# Reshaping a nanobody against a Blautia HNH protein

The surface this nanobody covered, on an HNH domain-containing protein from Blautia, spanned two helical stretches and their neighboring loops, mixing hydrophobic and charged side chains. Nothing was measured: all structures and outcomes here were computed.

Target: MKKRVKKQKSILQDQSCKQCYLCMLMEGDYREKLVEDHHIYFGKPNRQKSEINGFKVNLCPRHHRDGKEAVHNNRENDLILKKLCQQEYEKTHTREDFVRIIGKSYIGGGFKKP

Starting nanobody: EVQLLESGGGEVQPGGSLRLSCAASGFTDSDDIMSWYRQAPGKQREWVSIIINDDFTAYAESVKGRFTISRDNAKNTLYLQMSSLRAEDTAVYYCARIELRKNGTTAFYFKDYWGQGTLVTVKP

Modelled complex:
């Protein structure tokens, strides 16, 4: 019998609004559309850690899996989400806390304007 | 009062270069996402480039390798260096600042600030 993890709320998005996070961010497209749940730090064990900590967003298939702009096929789009998510988490937690959870930092040299 | 003011647009021949500037003022937030968009006559506005902090840049496929986004934090100024310009790059270019906001604990939205635009014309 498969164990289900209780869903946590995203720290980046109200996912009950069916908007694609990257469509909003990159294209200014706020229209509701078919979206899929994307765990920002994916793979073992980070997919489950992403769920537990709310490191997830809605993405349309074009930005999730299908084609050149999908986070699974586009390192730049993948890194945008990882950096934004870490930045949000670190507003209330330390860099060390983040690294303990995910195993690395996606932000180099700190996150501050001079 | 939050303001974004673009400059540096003009006419160029194909293959030419321009540098666009966007002076930003009135921002106090540490969130640091700036972007360029463009809108050609009769077309929808499209994303061109994004910079997150000083660490990360990304580009629309149509401009990759030809355009470079950068910023000067001491001057609060965003730049777009455009080279190898083509007729299809003709558009009004907009600077934008994008802030992810929460309303309460769970209601998120993007707050967008836009400049007035600067026209780039690449002759046929």
């Amino acid at each position: 019998m498969k164990k289900r993890v209780k869903k946590q709320k995203s720290i980046l998005q109200d996912q009950s609004c069916k908007q694609c996070y990257l469509c909003m961010l990159m294209e200014g497209d706020y229209r509701e559309k078919l979206v899929e749940d994307h765990h920002i730090y994916f793979g073992k064990p980070n997919r489950q850690k992403s769920e537990i900590n709310g490191f997830k967003v809605n993405l349309c298939p074009r930005h999730h899996r299908d084609g050149k702009e999908a986070v699974h096929n586009n390192r730049e789009n993948d890194l945008i989400l990882k950096k934004l998510c870490q930045q949000e988490y670190e507003k209330t937690h330390t860099r060390e806390d983040f690294v303990r959870i995910i195993g690395k930092s996606y932000i180099g040299g700190g996150f501050k304007k001079p | 009062e939050v303001q974004l003011l673009e400059s540096g647009g003009g006419e160029v021949q194909p293959g030419g270069s321009l540098r666009l500037s966007c002076a930003a003022s009135g921002f106090t937030d540490s969130d640091d996402i700036m972007s360029w968009y463009r809108q050609a006559p009769g077309k929808q506005r499209e994303w061109v480039s994004i910079i997150i902090n000083d660490d990360f840049t990304a580009y629309a496929e149509s401009v990759k390798g030809r355009f470079t986004i950068s910023r000067d934090n001491a001057k609060n100024t965003l730049y777009l260096q455009m080279s190898s310009l083509r007729a299809e790059d003709t558009a009004v270019y907009y600077c934008a600042r994008i802030e992810l906001r929460k309303n309460g604990t769970t209601a998120f939205y993007f707050k967008d600030y836009w400049g007035q635009g600067t026209l780039v014309t690449v002759k046929p």

Numbering runs sequentially along each chain, not by an antibody scheme. Each variant was made from the best nanobody so far, called the template.

## F56L and F110I

This pair ranked about level with the starting design. In CDR2, L56 kept target K83 but traded L79 and I80 for I107. In CDR3, I110 covered the same target patch as phenylalanine (Y21, M24, L25 and Y30) and added a backbone hydrogen bond to Y30. Aliphatic side chains apparently could stand in for these rings, but neither was kept.

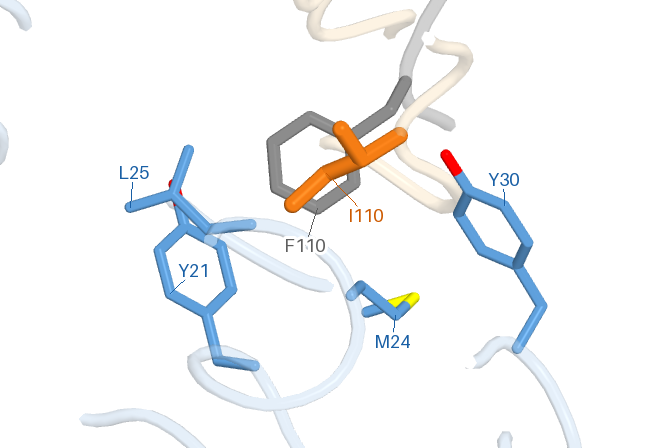
F110I beside target Y21, M24, L25 and Y30, with the old side chain gray, the new one orange and target residues blue. In every panel, a dashed line is a polar contact in that particular model; the text goes by what most predictions agree on, which may be fewer bonds.

## S30R and A107F

Predicted affinity held steady with S30R and A107F, so the template stayed. CDR1 position 30 made no lasting contact in either form, and CDR3 position 107 lost a faint touch on target D14. The pose shifted, with contacts gained at target M26 and E88 perhaps offsetting those lost at L25.

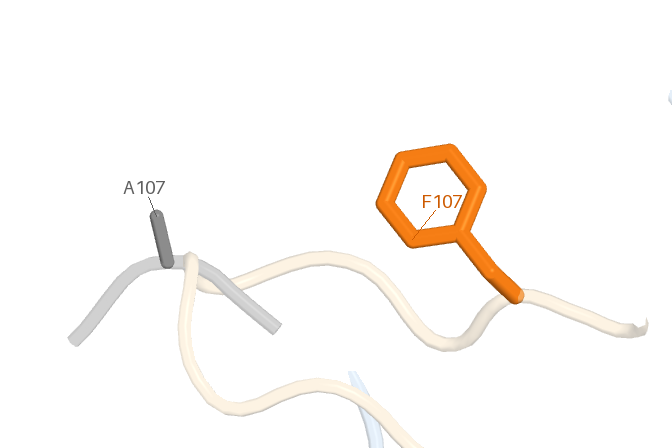
A107F, with the old binder laid onto the new pose and no target residue close enough to draw.

## N53M and F56L

Together, N53M and F56L gave a predicted gain and became the template. In CDR2, N53 had only grazed target Q87, whereas the longer, hydrophobic methionine lay against K83, Q87 and I107. L56 retained phenylalanine's partners, and binder D55 and E61 gained salt bridges to target K83 and K68, respectively. The added packing plausibly helped, though neither substitution was tested alone.

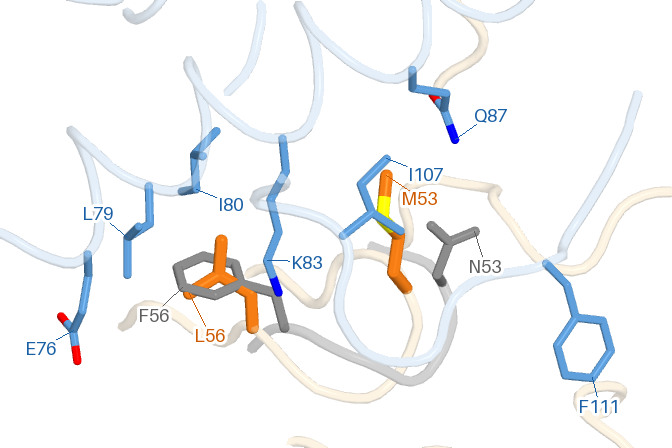
F56L and N53M among target E76, L79, I80, K83, Q87, I107 and F111.

## T57A and F108P

This variant ranked better, and both substitutions were carried forward. CDR2 position 57 still only brushed target E76. In CDR3, proline kept target I11 and L12 but gave up Q13 and E88, while binder L100 picked up E88 and binder A107 settled against target D14. Proline may have steadied the loop, but its contribution was not isolated.

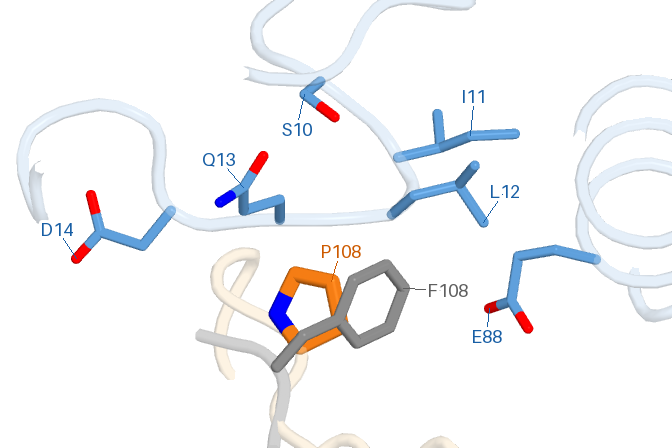
F108P beside target S10 through D14 and E88.

## I33W and M53W

Two tryptophans, I33W and M53W, caused a large predicted loss. In CDR1, W33 still met target L25 and L84, while W53 kept K83 and Q87 but lost I107. The pose moved, and binder I52, L56 and I98 each lost hydrophobic packing, suggesting too much bulk against the helices.

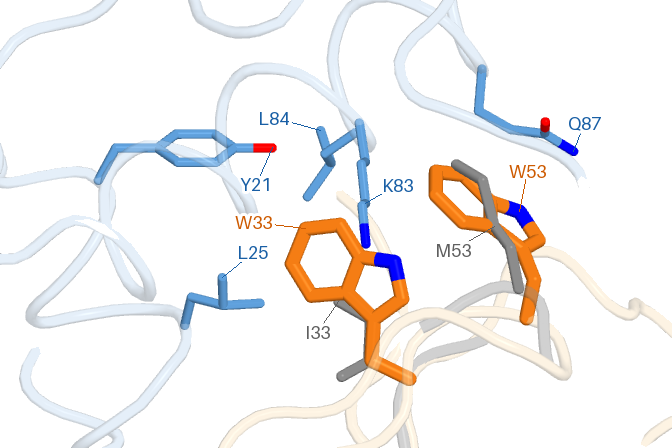
M53W and I33W near target Y21, L25, K83, L84 and Q87, with the old binder laid onto the new pose.

## D31N and F110I

D31N with F110I left the ranking essentially unchanged and was not adopted. CDR1 position 31 remained marginal, skimming target Q87 and now K91. I110 held target Y21 and M24 but lost L25, so a smaller hydrophobic residue again seemed adequate.

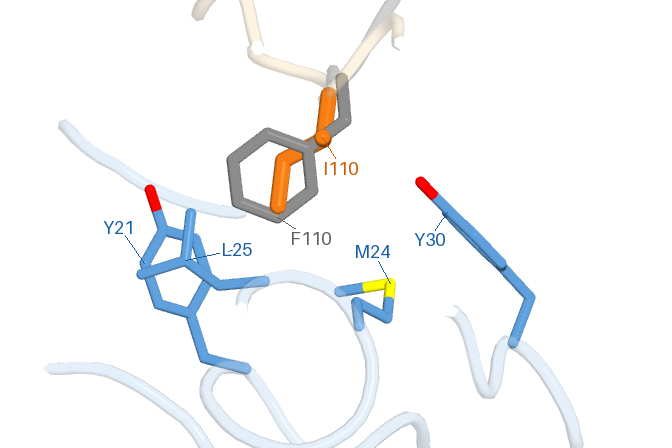
F110I against target Y21, M24, L25 and Y30.

## M53S and D55W

The variant with M53S and D55W was expected to be a weaker binder. Serine replaced methionine's packing with a hydrogen bond to target Q87. Nearby in CDR2, W55 rested on target K83 and I107 but could not keep aspartate's salt bridge to K83. Either exchange could have hurt, as could binder L56 losing target L79 and K83.

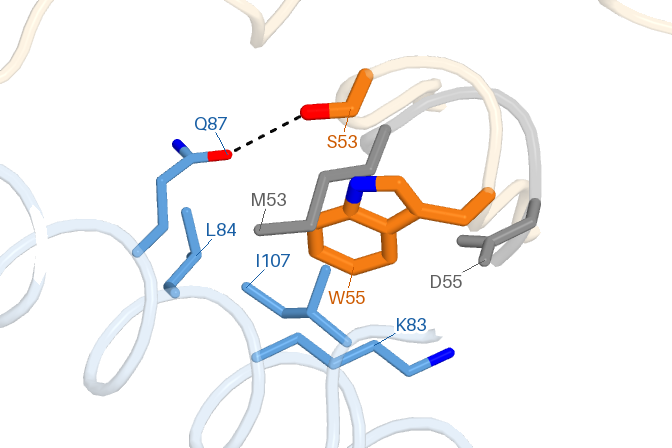
M53S and D55W beside target K83, L84, Q87 and I107.

## D112F

On its own, D112F made no clear difference to predicted affinity and was left behind. This CDR3 position exchanged a hydrogen bond to target Y30 for packing on L25 and Y30, while binder P108 lost target I11. The trade appeared roughly even.

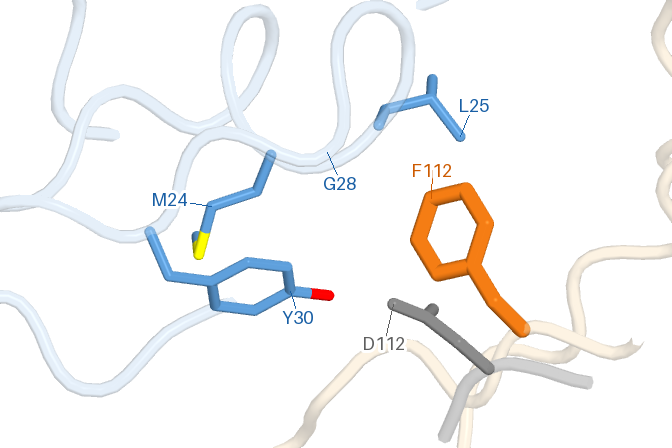
D112F near target M24, L25, G28 and Y30.

## M53I and K102R

M53I and K102R were predicted to stabilize the complex and entered the template. Branched I53 kept target K83 and I107 but not Q87, and its neighbor D54 gained packing on target I107 and a hydrogen bond to the G108 backbone. In CDR3, arginine preserved lysine's salt bridge to target E88 and also hydrogen-bonded to the I11 backbone. Either site could have supplied the gain.

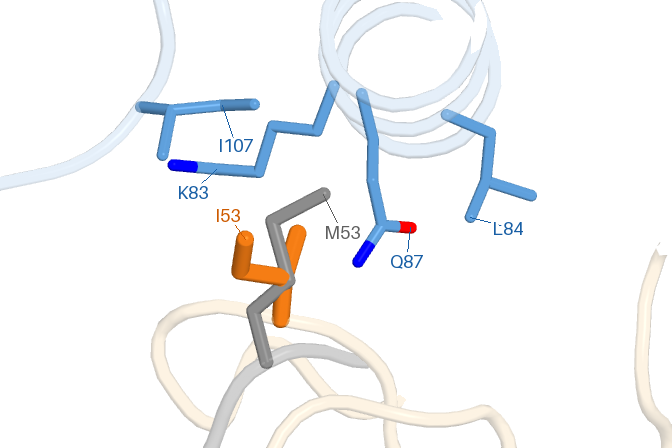
M53I beside target K83, L84, Q87 and I107.

## D54M and P108S

This combination ranked far worse. Uncharged M54 gave up aspartate's salt bridge to target K83, packing on I107 and hydrogen bond to G108, leaving only glancing contact. S108 swapped packing on target I11 and L12 for hydrogen bonds to the I11 backbone and E88. Each site seemed to have received unsuitable chemistry, though their costs could not be separated.

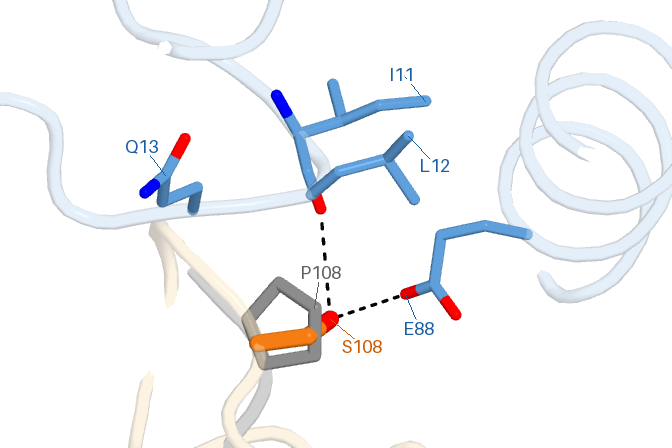
P108S near target I11, L12, Q13 and E88.

## R102L and D112I

Neither a predicted gain nor a loss followed R102L and D112I, and the template stood. Leucine lost arginine's links to target I11 and E88, while position 112 only grazed target Y30 before and after. Those links looked dispensable, perhaps because water competes well for such polar partners.

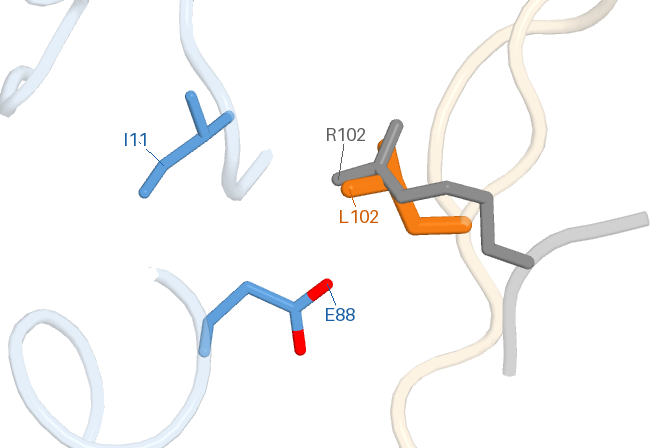
R102L with target I11 and E88.

## I53W and F110Q

Predicted affinity was much lower with I53W and F110Q. W53 kept target I107 but traded K83 for Q87, and the pose shifted. Q110 replaced phenylalanine's broad packing with hydrogen bonds to target M24 and Y30. Excess bulk at 53 and lost hydrophobic cover at 110 were both plausible causes.

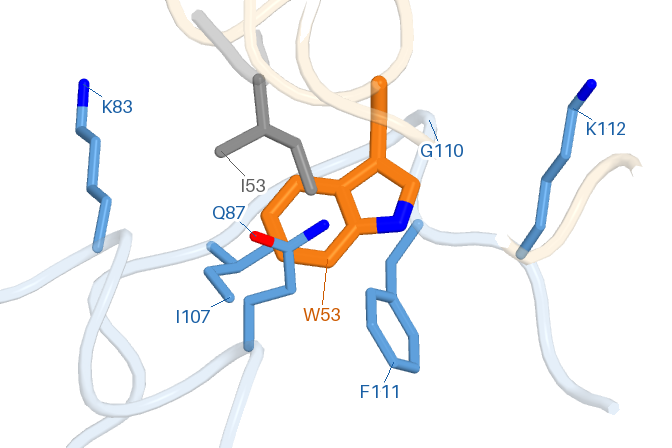
I53W among target K83, Q87, I107, G110, F111 and K112.

## D31P and F110N

D31P and F110N were predicted to destabilize the complex. Position 31 had no steady partner either way, but small, polar N110 lost target Y21, M24 and L25, retaining only Y30 in a shifted pose. This again suggested a hydrophobic preference at 110, although proline might also have disturbed CDR1.

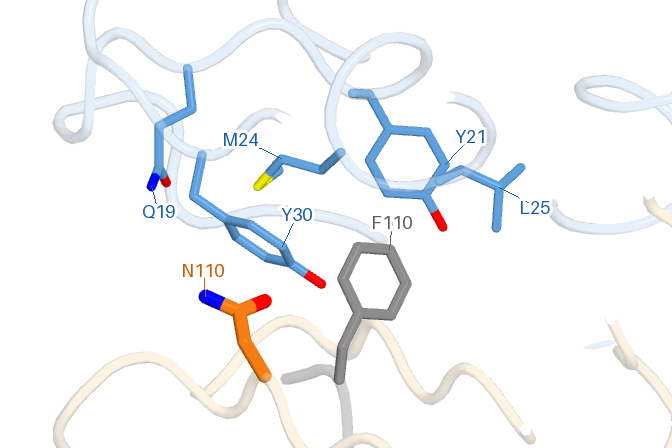
F110N beside target Q19, Y21, M24, L25 and Y30.

## D54S

The single substitution D54S ranked worse. Short, neutral serine barely reached target K83, I107 and G108, where aspartate had supplied a salt bridge, packing and a hydrogen bond. This isolated the value of binder D54, probably because its carboxylate could engage both a lysine and the target backbone.

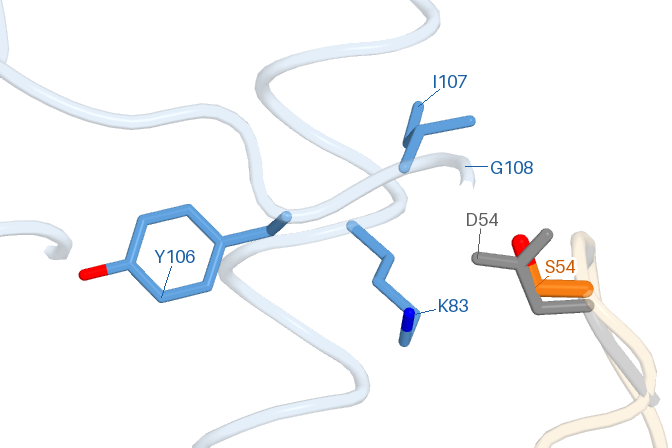
D54S near target K83, Y106, I107 and G108.

## D29I

With D29I, the nanobody was expected to be a stronger binder, and it became the template. Neither side chain at this CDR1 position made steady target contact. Elsewhere, the binder's D31 backbone gained a hydrogen bond to target Q87, and framework Y37 met target G28. The effect was presumably indirect; the contacts did not reveal how it arose.

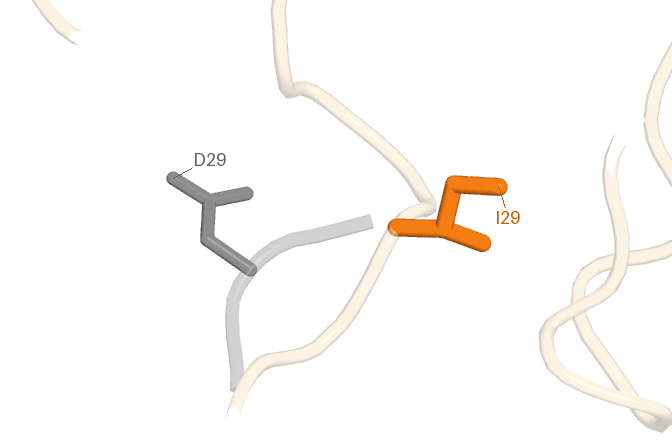
D29I, with the old binder laid onto the new pose and no target residue within drawing range.

## I50Y

I50Y alone produced a large predicted loss. In CDR2, tyrosine kept target L25 and M26 and even added I80. However, the pose shifted, the contacts gained with D29I vanished, and framework W47 lost its hydrogen bond to the target M26 backbone. The ring was probably too large for this spot.

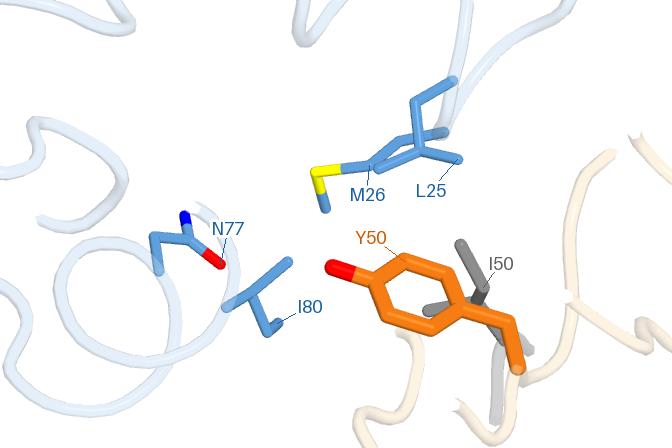
I50Y among target L25, M26, N77 and I80.

## I33Q and P108L

Pairing I33Q with P108L lowered predicted affinity. Polar Q33 kept target L84 and hydrogen-bonded to Q87 but lost L25, as did binder I98. L108 held target I11 and L12 without Q13. Poorer cover of target L25 or a looser CDR3 could have explained the decline.

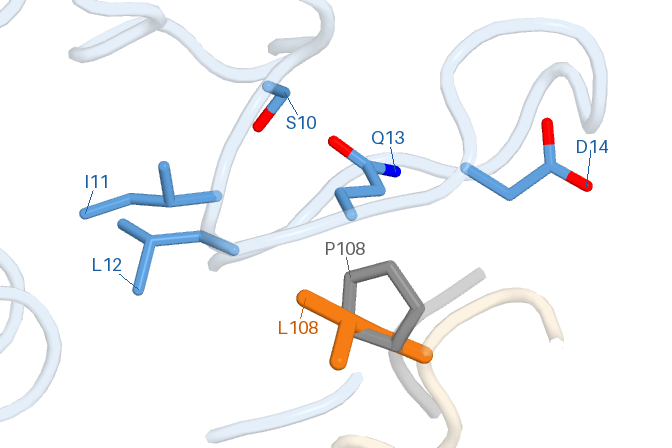
P108L beside target S10, I11, L12, Q13 and D14.

## The resulting nanobody

The best design carried D29I, N53I, F56L, T57A, K102R and F108P. It ranked far better than the start, with a confidently predicted interface.

Final sequence: EVQLLESGGGEVQPGGSLRLSCAASGFTISDDIMSWYRQAPGKQREWVSIIIIDDLAAYAESVKGRFTISRDNAKNTLYLQMSSLRAEDTAVYYCARIELRRNGTTAPYFKDYWGQGTLVTVKP

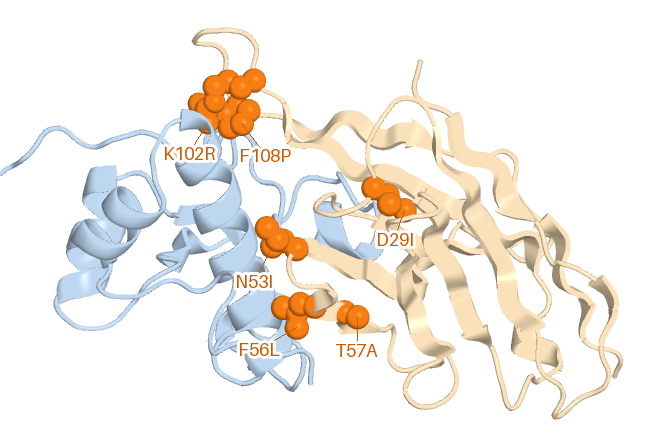
The final complex, with the target pale blue, the binder pale orange and side chains that differ from the start as orange spheres.

## What this target wants from a binder

The predictions favored moderately sized hydrophobic side chains against the helices: binder I33 and I50 around target L25, and binder I52, I53 and L56 around target K83. Binder position 110 suited phenylalanine or isoleucine over target Y21 and M24, while framework Y37 and W47, never varied, covered target M26 through G28.

The clearest polar preference was binder D54, linking target K83 and G108. Isoleucine at binder 29 helped without direct contact, and binder P108, on the target's I11 loop, arrived in a favorable pair. Binder positions 102 and 112 were tolerant.

The predictions argued against tyrosine at binder 50 and against removing the carboxylate at 54. On the less certain evidence of paired substitutions, they also disfavored tryptophan at 33 or 53, and polar replacements at 33, 53, 108 or 110, even when these made new hydrogen bonds.